A surface that mixes greasy side chains with charged groups and exposed backbone poses a double problem: a binder must cover the nonpolar parts without stranding polar atoms that would otherwise bond to water. Here that surface lay on the helices and loops of a DNA binding HTH domain-containing protein, and the binder was a nanobody.

Target sequence, possibly one domain of the protein: MIKVNELRGIIAKNGLTQSQVARKLDIVPQTFYEKMKKGIFGSDEISVMIKELHIENPMDIFFADDVT

Starting nanobody: DVQLVESGGGLVQPGGSLRLSCAASGFTIDSYTMGWFRQAPGKEREFIGAILAMIDLTYYAVSEKGRFTISRDNSKNTLYLQMNSLRPEDTAVYYCAALAPDSTRLTAGGAYLYWGQGTLVTVSS

Co-folded model of the target and the binder:
Amino acid sequence: MIKVNELRGIIAKNGLTQSQVARKLDIVPQTFYEKMKKGIFGSDEISVMIKELHIENPMDIFFADDVT
Amino acid sequence: DVQLVESGGGLVQPGGSLRLSCAASGFTIDSYTMGWFRQAPGKEREFIGAILAMIDLTYYAVSEKGRFTISRDNSKNTLYLQMNSLRPEDTAVYYCAALAPDSTRLTAGGAYLYWGQGTLVTVSS
């Protein structure tokens, strides 16, 4: 389960809008909004976000349900 | 035609080191999150670690922290597992696998689309 609220905060801390992040992912903003609502992104999309948003603790945000 | 082929397994003494290779064909290895798993005789398959698609960010199972290192060489389309300080308990068949593009379940073997045939590592005196 992706921690969408944490991701939303990280986007804002980077000074970006969700539509600007969608552009970095090469998807239209509507698709990005639906993915945020569902909490589901592809592996490539997650990796781009980690790199572009400089995410320091990606396991806690994108892979939290898998930590056991 | 997707294929993963592990190599580099063999007999090694306790405390030794071994580097496993996983050669990919039919896809670009950098495009997938790639994982390493192992299965000892009579045991369930165990997640070792993964390297994320497109970046050099790795995640390891807590039990393997510090002994194993995952890397890839995109010019050779090959994934590596460096294993140090090997113990008899590391004896297993080691597998590489490619995570389904829409999955975030790194440790769940059922989330992986493509698998190698495995390479046997035996740690014994």
């Amino acid at each position: 389960m992706i921690k969408v609220n944490e991701l939303r905060g990280i986007i804002a801390k980077n000074g970006l809008t969700q539509s600007q992040v969608a552009r970095k992912l090469d998807i239209v903003p509507q698709t990005f909004y639906e993915k945020m609502k569902k909490g589901i992104f592809g592996s490539d999309e997650i990796s781009v976000m980690i790199k572009e948003l400089h995410i320091e603790n990606p396991m806690d945000i994108f892979f939290a349900d898998d930590v056991t | 035609d997707v294929q993963l082929v592990e190599s580099g397994g063999g007999l090694v003494q306790p405390g030794g080191s071994l580097r496993l290779s996983c050669a990919a064909s039919g896809f670009t290895i950098d495009s997938y999150t790639m994982g390493w798993f192992r299965q000892a005789p009579g045991k369930e398959r165990e997640f070792i670690g993964a390297i994320l698609a497109m970046i050099d960010l790795t995640y390891y199972a807590v039990s393997e922290k510090g002994r194993f290192t995952i890397s890839r060489d995109n010019s050779k389309n090959t994934l590596y597992l460096q294993m140090n300080s090997l113990r008899p308990e590391d004896t297993a068949v080691y597998y590489c696998a490619a995570l389904a593009p829409d999955s975030t379940r790194l440790t769940a073997g059922g989330a992986y689309l493509y698998w190698g045939q495995g390479t046997l590592v035996t740690v014994s005196s």

Every statement about binding is a prediction drawn from a modelled interface, so neither structures nor outcomes were measured. Each step mutated the best design so far, called the template, and was compared with it. Numbering is sequential along each chain rather than by an antibody scheme.

The first step combined Thr33His in CDR1, Ile55Asp in CDR2 and Thr107Leu in CDR3, and computed binding went down. Neither the starting nanobody nor this variant could be placed reliably on the target, so no contact explains the decline.

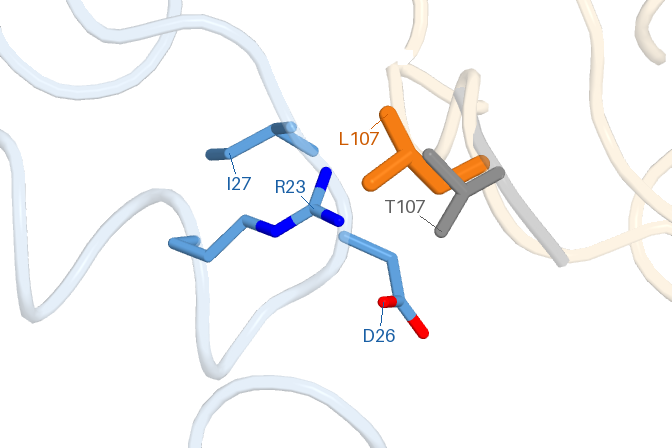
Thr107Leu near target Arg23, Asp26 and Ile27, with the old binder laid onto the new pose (old side chain gray, new one orange, target residues blue). These views use one predicted model apiece and draw its polar contacts as dashes; the text follows the consensus of the predictions, so the two can differ.

Ile55Val alone also lowered computed binding. It shortened the CDR2 side chain by one carbon, but the pose remained too uncertain to interpret, and the starting design stayed the template.

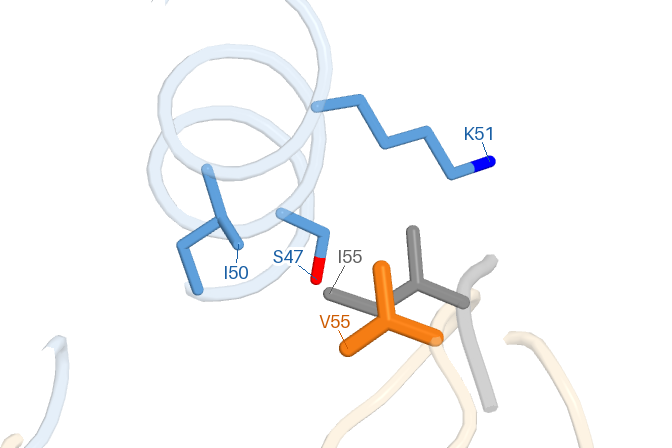
Ile55Val with target Ser47, Ile50 and Lys51.

With Thr33Ile in CDR1, computed binding went up sharply. The nanobody now adopted a well-defined pose, with Ile33 against target Ser43 and Phe63. Isoleucine keeps threonine's branching but replaces its hydroxyl with an ethyl group, which probably made a better neighbor for the aromatic ring. This variant became the template.

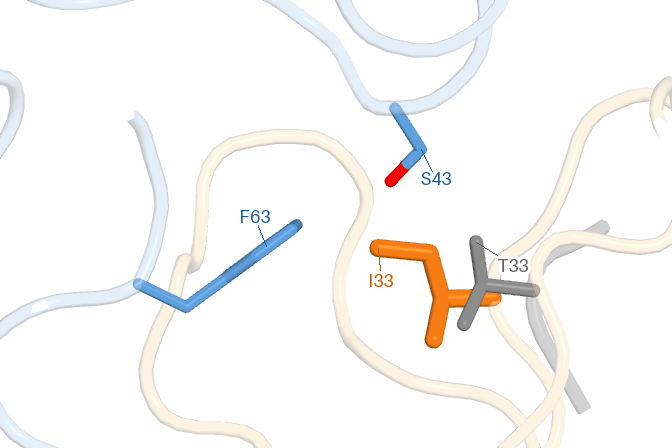
Thr33Ile with target Ser43 and Phe63.

Leu106Tyr in CDR3 sent computed binding far down. The leucine had rested against target Phe63 and Asp66, with its backbone hydrogen-bonded to Asp66, whereas the tyrosine variant had no dependable pose. A larger, rigid ring may not have fitted that space.

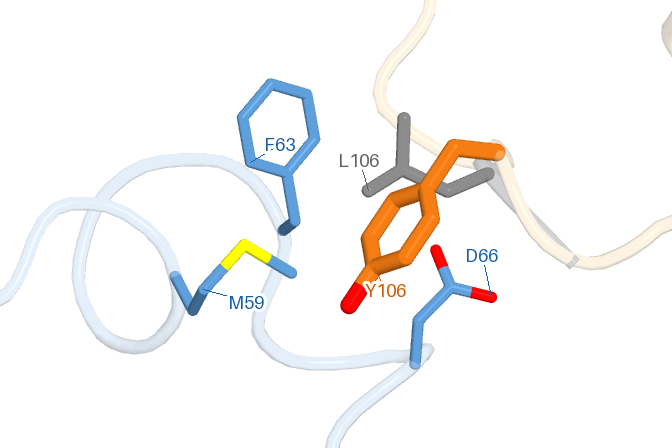
Leu106Tyr laid onto the earlier pose, with target Met59, Phe63 and Asp66.

After Ala100Arg in CDR3, computed binding was essentially unchanged. Both residues only grazed target Ser43, so the long, charged side chain apparently found little to engage. The mutation was not kept at this step.

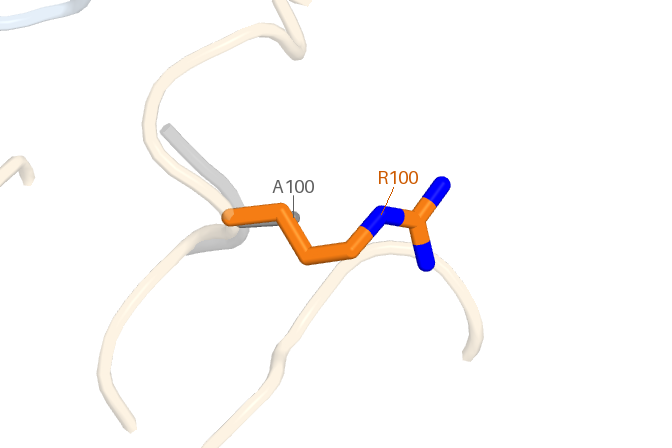
Ala100Arg, with no target residue close enough to be drawn.

Ile33Thr, Met54Arg and Thr107Ser together brought a large fall in computed binding. The pose became uncertain. In the template, Ile33 had met target Ser43 and Phe63, Met54 in CDR2 had lain along target Asp44, Ser47 and Val48, and Thr107 had bonded to target Asp66. Undoing the earlier gain at position 33 probably contributed, although the three effects cannot be separated.

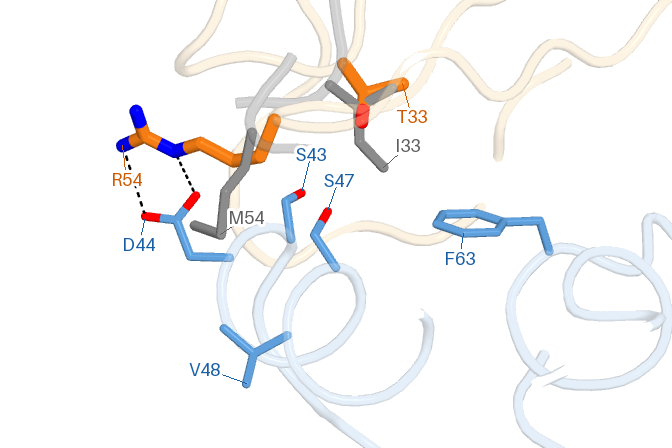
Met54Arg and Ile33Thr with target Ser43, Asp44, Ser47, Val48 and Phe63.

The next step made Tyr32Leu, Ile55Leu and Leu106Asn, one in each CDR, and computed binding went down. The nanobody took a different pose. Position 106 left target Phe63 and Asp66 for hydrogen bonds with the target's Val28 backbone and Thr31. Leu55 kept target Ser47 and Ile50 but lost Lys51, while position 32 still only brushed target Ser43. The new polar contacts seemingly did not repay the lost packing.

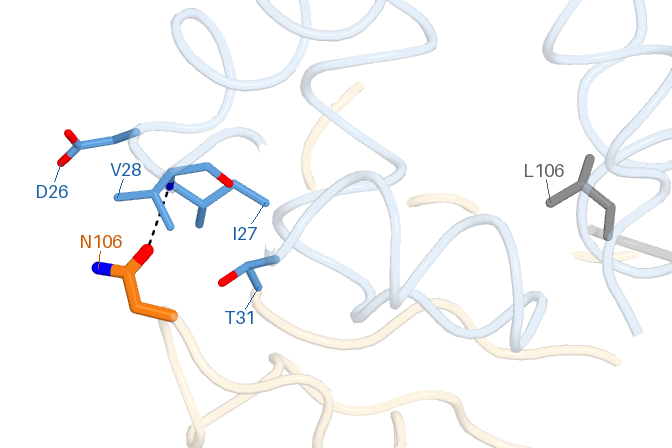
Leu106Asn with target Asp26, Ile27, Val28 and Thr31, the old binder laid onto the new pose.

Three CDR3 mutations, Ala100Arg, Asp102Gly and Thr107Ser, lowered computed binding. Arg100 had no steady partner, and Gly102 only skimmed target Ile40, Phe41 and Gly42, where aspartate had leaned on Ile40. Ser107 preserved the hydrogen bonds to target Asp66 but not threonine's packing. Binder Tyr59 gained packing on that aspartate, while binder Met54, Ile55 and Pro101 each lost a contact. Trimming two side chains may have loosened the fit.

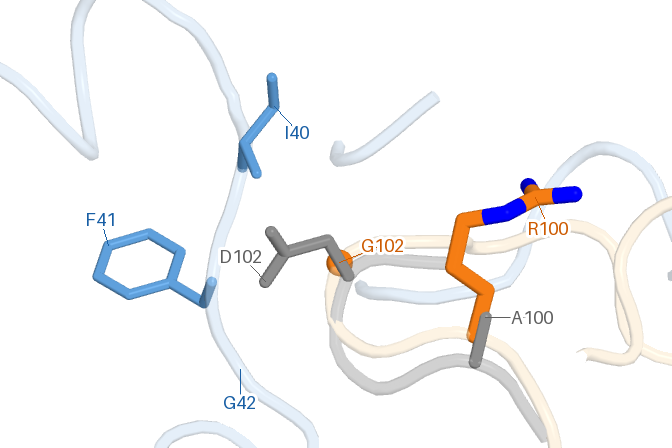
Asp102Gly and Ala100Arg with target Ile40, Phe41 and Gly42.

Ile55Val was retried on the template carrying Ile33, and computed binding went down again. Isoleucine had spanned target Ser47, Ile50 and Lys51, but valine reached only Ser47, suggesting that the extra carbon provided useful reach along the helix. A backbone hydrogen bond to target Ser43 also passed from binder Pro101 to binder Ser31.

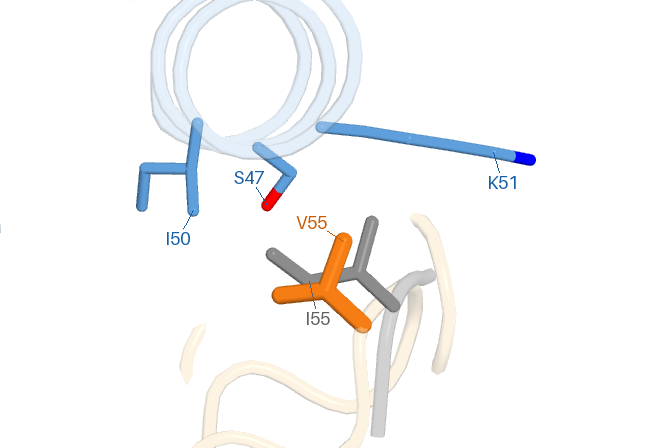
Ile55Val beside target Ser47, Ile50 and Lys51.

Ile55Ser, at the same position, drove computed binding steeply down. No reliable pose remained. Small, polar serine presumably could not replace the hydrocarbon that had covered target Ile50, consistent with the milder loss from valine.

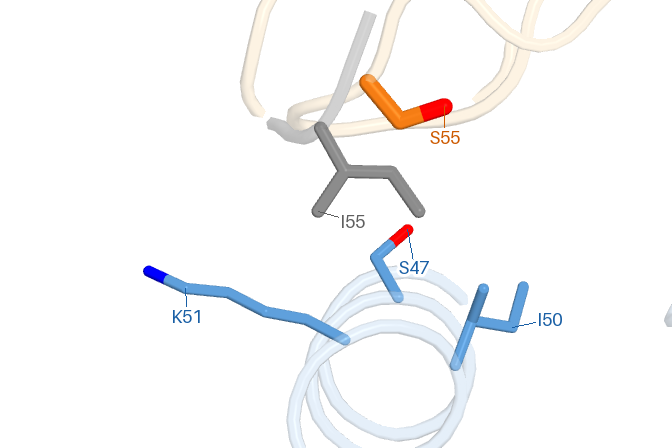
Ile55Ser with target Ser47, Ile50 and Lys51.

Asp102Tyr in CDR3 raised computed binding. Aspartate had contacted only target Ile40, whereas tyrosine extended across Ile40, Phe41 and Gly42. A broad, uncharged ring probably suited this largely nonpolar loop better than a carboxylate did. Although binder Met54 lost touch with target Val48, the variant became the template.

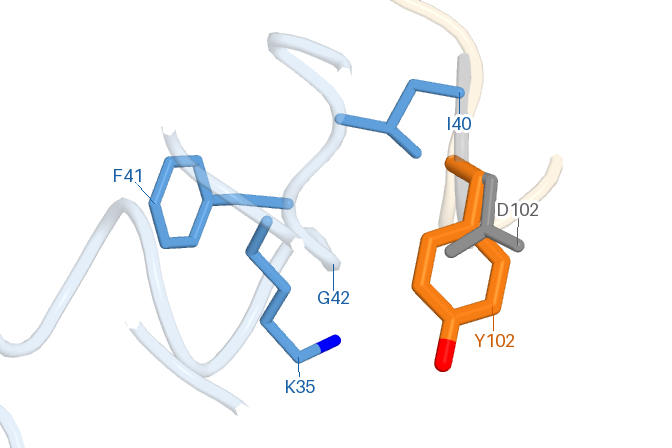
Asp102Tyr with target Lys35, Ile40, Phe41 and Gly42.

When Ile33Thr, Ala53Pro and Ile55Val were combined, computed binding dropped sharply. In CDR2, Pro53 gained contact with target Ser43 and a backbone hydrogen bond to Ser47, where alanine had no steady partner. However, Thr33 lost target Phe63, and Val55 lost target Ile50 and Lys51. CDR3 contacts also rearranged, with two backbone hydrogen bonds to target Asp66 disappearing. Earlier steps had already disfavored Thr33 and Val55, so the proline's own effect is unknown.

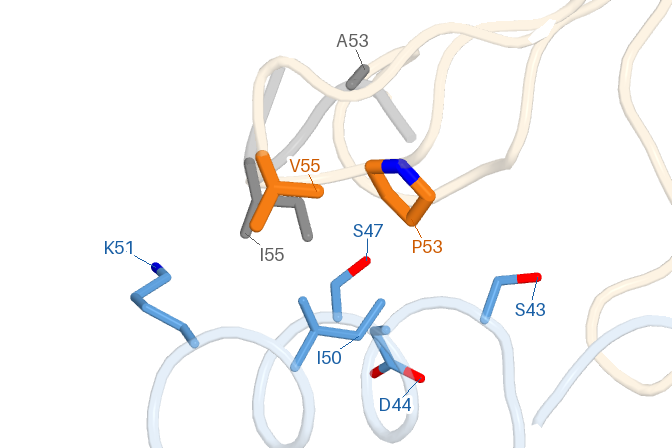
Ile55Val and Ala53Pro with target Ser43, Asp44, Ser47, Ile50 and Lys51.

Tyr59Gly in CDR2, made with Ala100Arg and Ser103Gly in CDR3, sent computed binding far up. The pose shifted. Gly59 gave up tyrosine's packing on target Met59 and its hydrogen bond to the target Asp66 backbone. Arg100 now lay against target Gly42 and Ser43. Gly103 paired its backbone with that of target Ile2, whereas serine had merely grazed target Phe63.

Elsewhere, binder Ser31, Phe47 and Leu52 gained contacts with target Asp44, Val67 and Ser47, respectively, while binder Ile55, Leu57 and Pro101 each lost one. Since Ala100Arg alone had been neutral on an earlier template, the glycines may have supplied the room or flexibility for this arrangement, but no single mutation can be credited. All three entered the template.

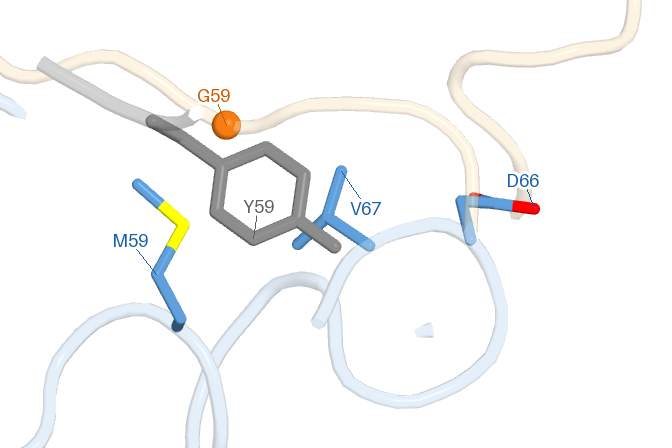
Tyr59Gly with target Met59, Asp66 and Val67.

Tyr102Phe removed one hydroxyl from CDR3, and computed binding fell steeply. In the shifted template, Tyr102 had nestled among target Ile2, Ile46, Phe62 and Phe63, hydrogen-bonding through its side chain to the backbone of target Met1 and Phe62. The phenylalanine variant could not be placed with confidence, suggesting that those bonds anchored the ring in its greasy surroundings.

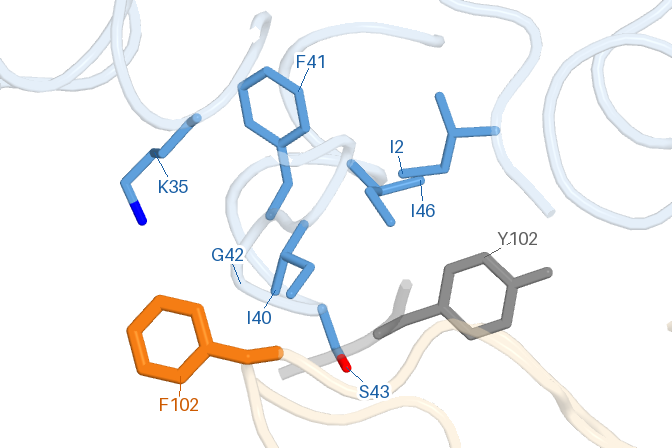
Tyr102Phe laid onto the earlier pose, with target residues including Ile2, Phe41 and Ile46.

With Ile55His in CDR2, computed binding went down by a wide margin. Histidine still touched target Ile50 and replaced packing on target Ser47 with a hydrogen bond. Binder Pro101 and Tyr102 gained contacts, but those recently made by binder Ser31, Phe47 and Leu52 vanished. The flat, polar ring may have unsettled the wider interface.

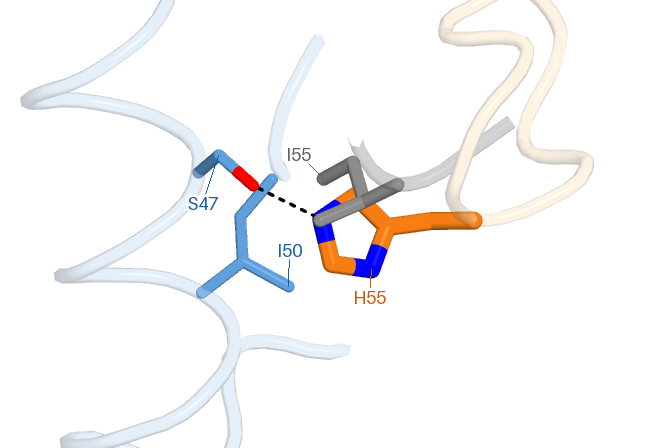
Ile55His with target Ser47 and Ile50.

Gly103Tyr in CDR3 caused a large drop in computed binding. The backbone hydrogen bond to target Ile2 was lost, and the ring only brushed target Phe41 and Phe63. Binder Leu52 and Met54 also parted from target Phe63 and Asp44, respectively. A bulky side chain here probably hindered the close approach of the two backbones.

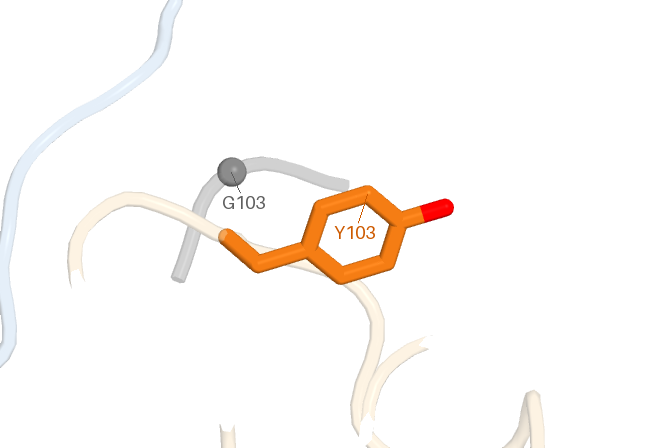
Gly103Tyr, with the old binder laid onto the new pose and no target residue near enough to be drawn.

Arg100Thr, in the same loop, took computed binding far down. Arginine had lain against target Gly42 and Ser43, and the threonine variant had no trustworthy pose. No salt bridge had been modelled for the arginine, so its reach may have mattered more than its charge. Because alanine had served equally well in an earlier template, threonine's branching may also have disturbed the loop.

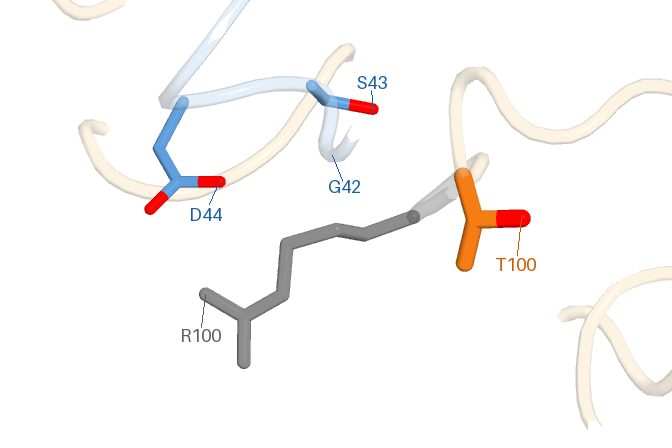
Arg100Thr laid onto the earlier pose, with target Gly42, Ser43 and Asp44.

After the neighboring mutation Leu99Val, computed binding went down sharply. Both residues made the same backbone hydrogen bond to target Ser43, so the local contacts do not explain the result. Binder Ser31, Met54 and Val62 lost contacts with target Asp44, Val48 and Val67, respectively, hinting that leucine supported the nanobody's shape indirectly.

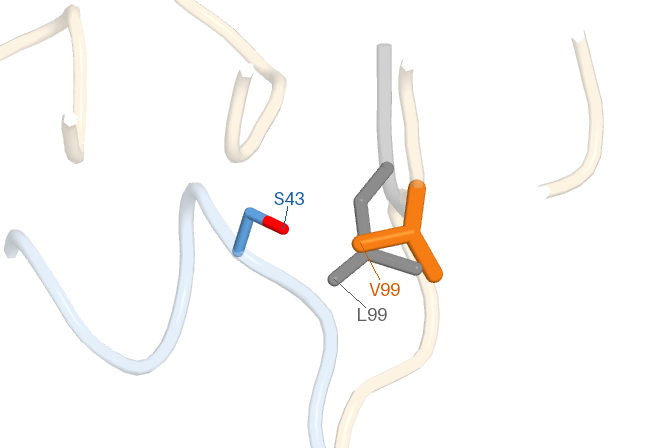
Leu99Val with target Ser43.

Ser31Arg and Ile33His in CDR1, together with Leu106Lys in CDR3, lowered computed binding greatly. The variant had no well-defined pose. Ser31 had paired its backbone with that of target Asp44, and Ile33 and Leu106 had both covered target Phe63. Placing polar or charged groups around that ring was plausibly costly, although no mutation was tested alone.

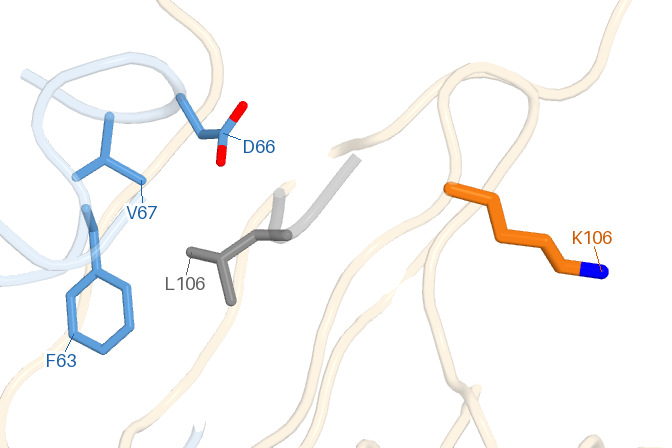
Leu106Lys laid onto the earlier pose, with target Phe63, Asp66 and Val67.

The best design overall carried Thr33Ile, Tyr59Gly, Ala100Arg, Asp102Tyr and Ser103Gly. Its computed binding was far above that of the starting nanobody, and its interface was predicted with confidence.

Final nanobody: DVQLVESGGGLVQPGGSLRLSCAASGFTIDSYIMGWFRQAPGKEREFIGAILAMIDLTGYAVSEKGRFTISRDNSKNTLYLQMNSLRPEDTAVYYCAALRPYGTRLTAGGAYLYWGQGTLVTVSS

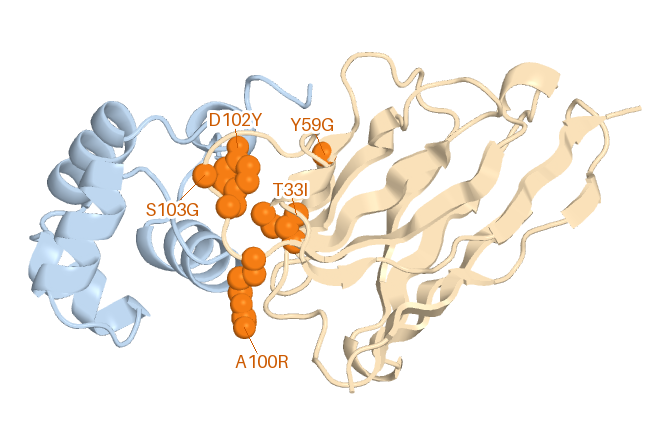
The whole final complex, with the target pale blue, the binder pale orange and the side chains that differ from the start as orange spheres.

Against this target, the predictions favored nonpolar cover for target Phe63, supplied by binder Ile33, Leu52 and Leu106, and for the target helix around Ser47 and Ile50, supplied by binder Met54 and Ile55. In CDR3 they favored tyrosine at 102, offering both a ring for packing and a hydroxyl for the target backbone. Around it, the final pose was best served by leucine at 99, arginine at 100 and glycine at 103. Glycine at 59 accompanied that pose but was never tested alone.

Polar contacts completed the modelled interface. Binder Arg105 formed a salt bridge with target Asp66, binder Thr107 hydrogen-bonded to the same residue, and binder Ser31, Tyr60, Gly103 and Thr104 paired with the target backbone. The predictions disfavored shorter or more polar residues at binder positions 33 and 55, tyrosine at 103 or 106, the short, branched valine at 99 or threonine at 100, and loss of the hydroxyl at 102.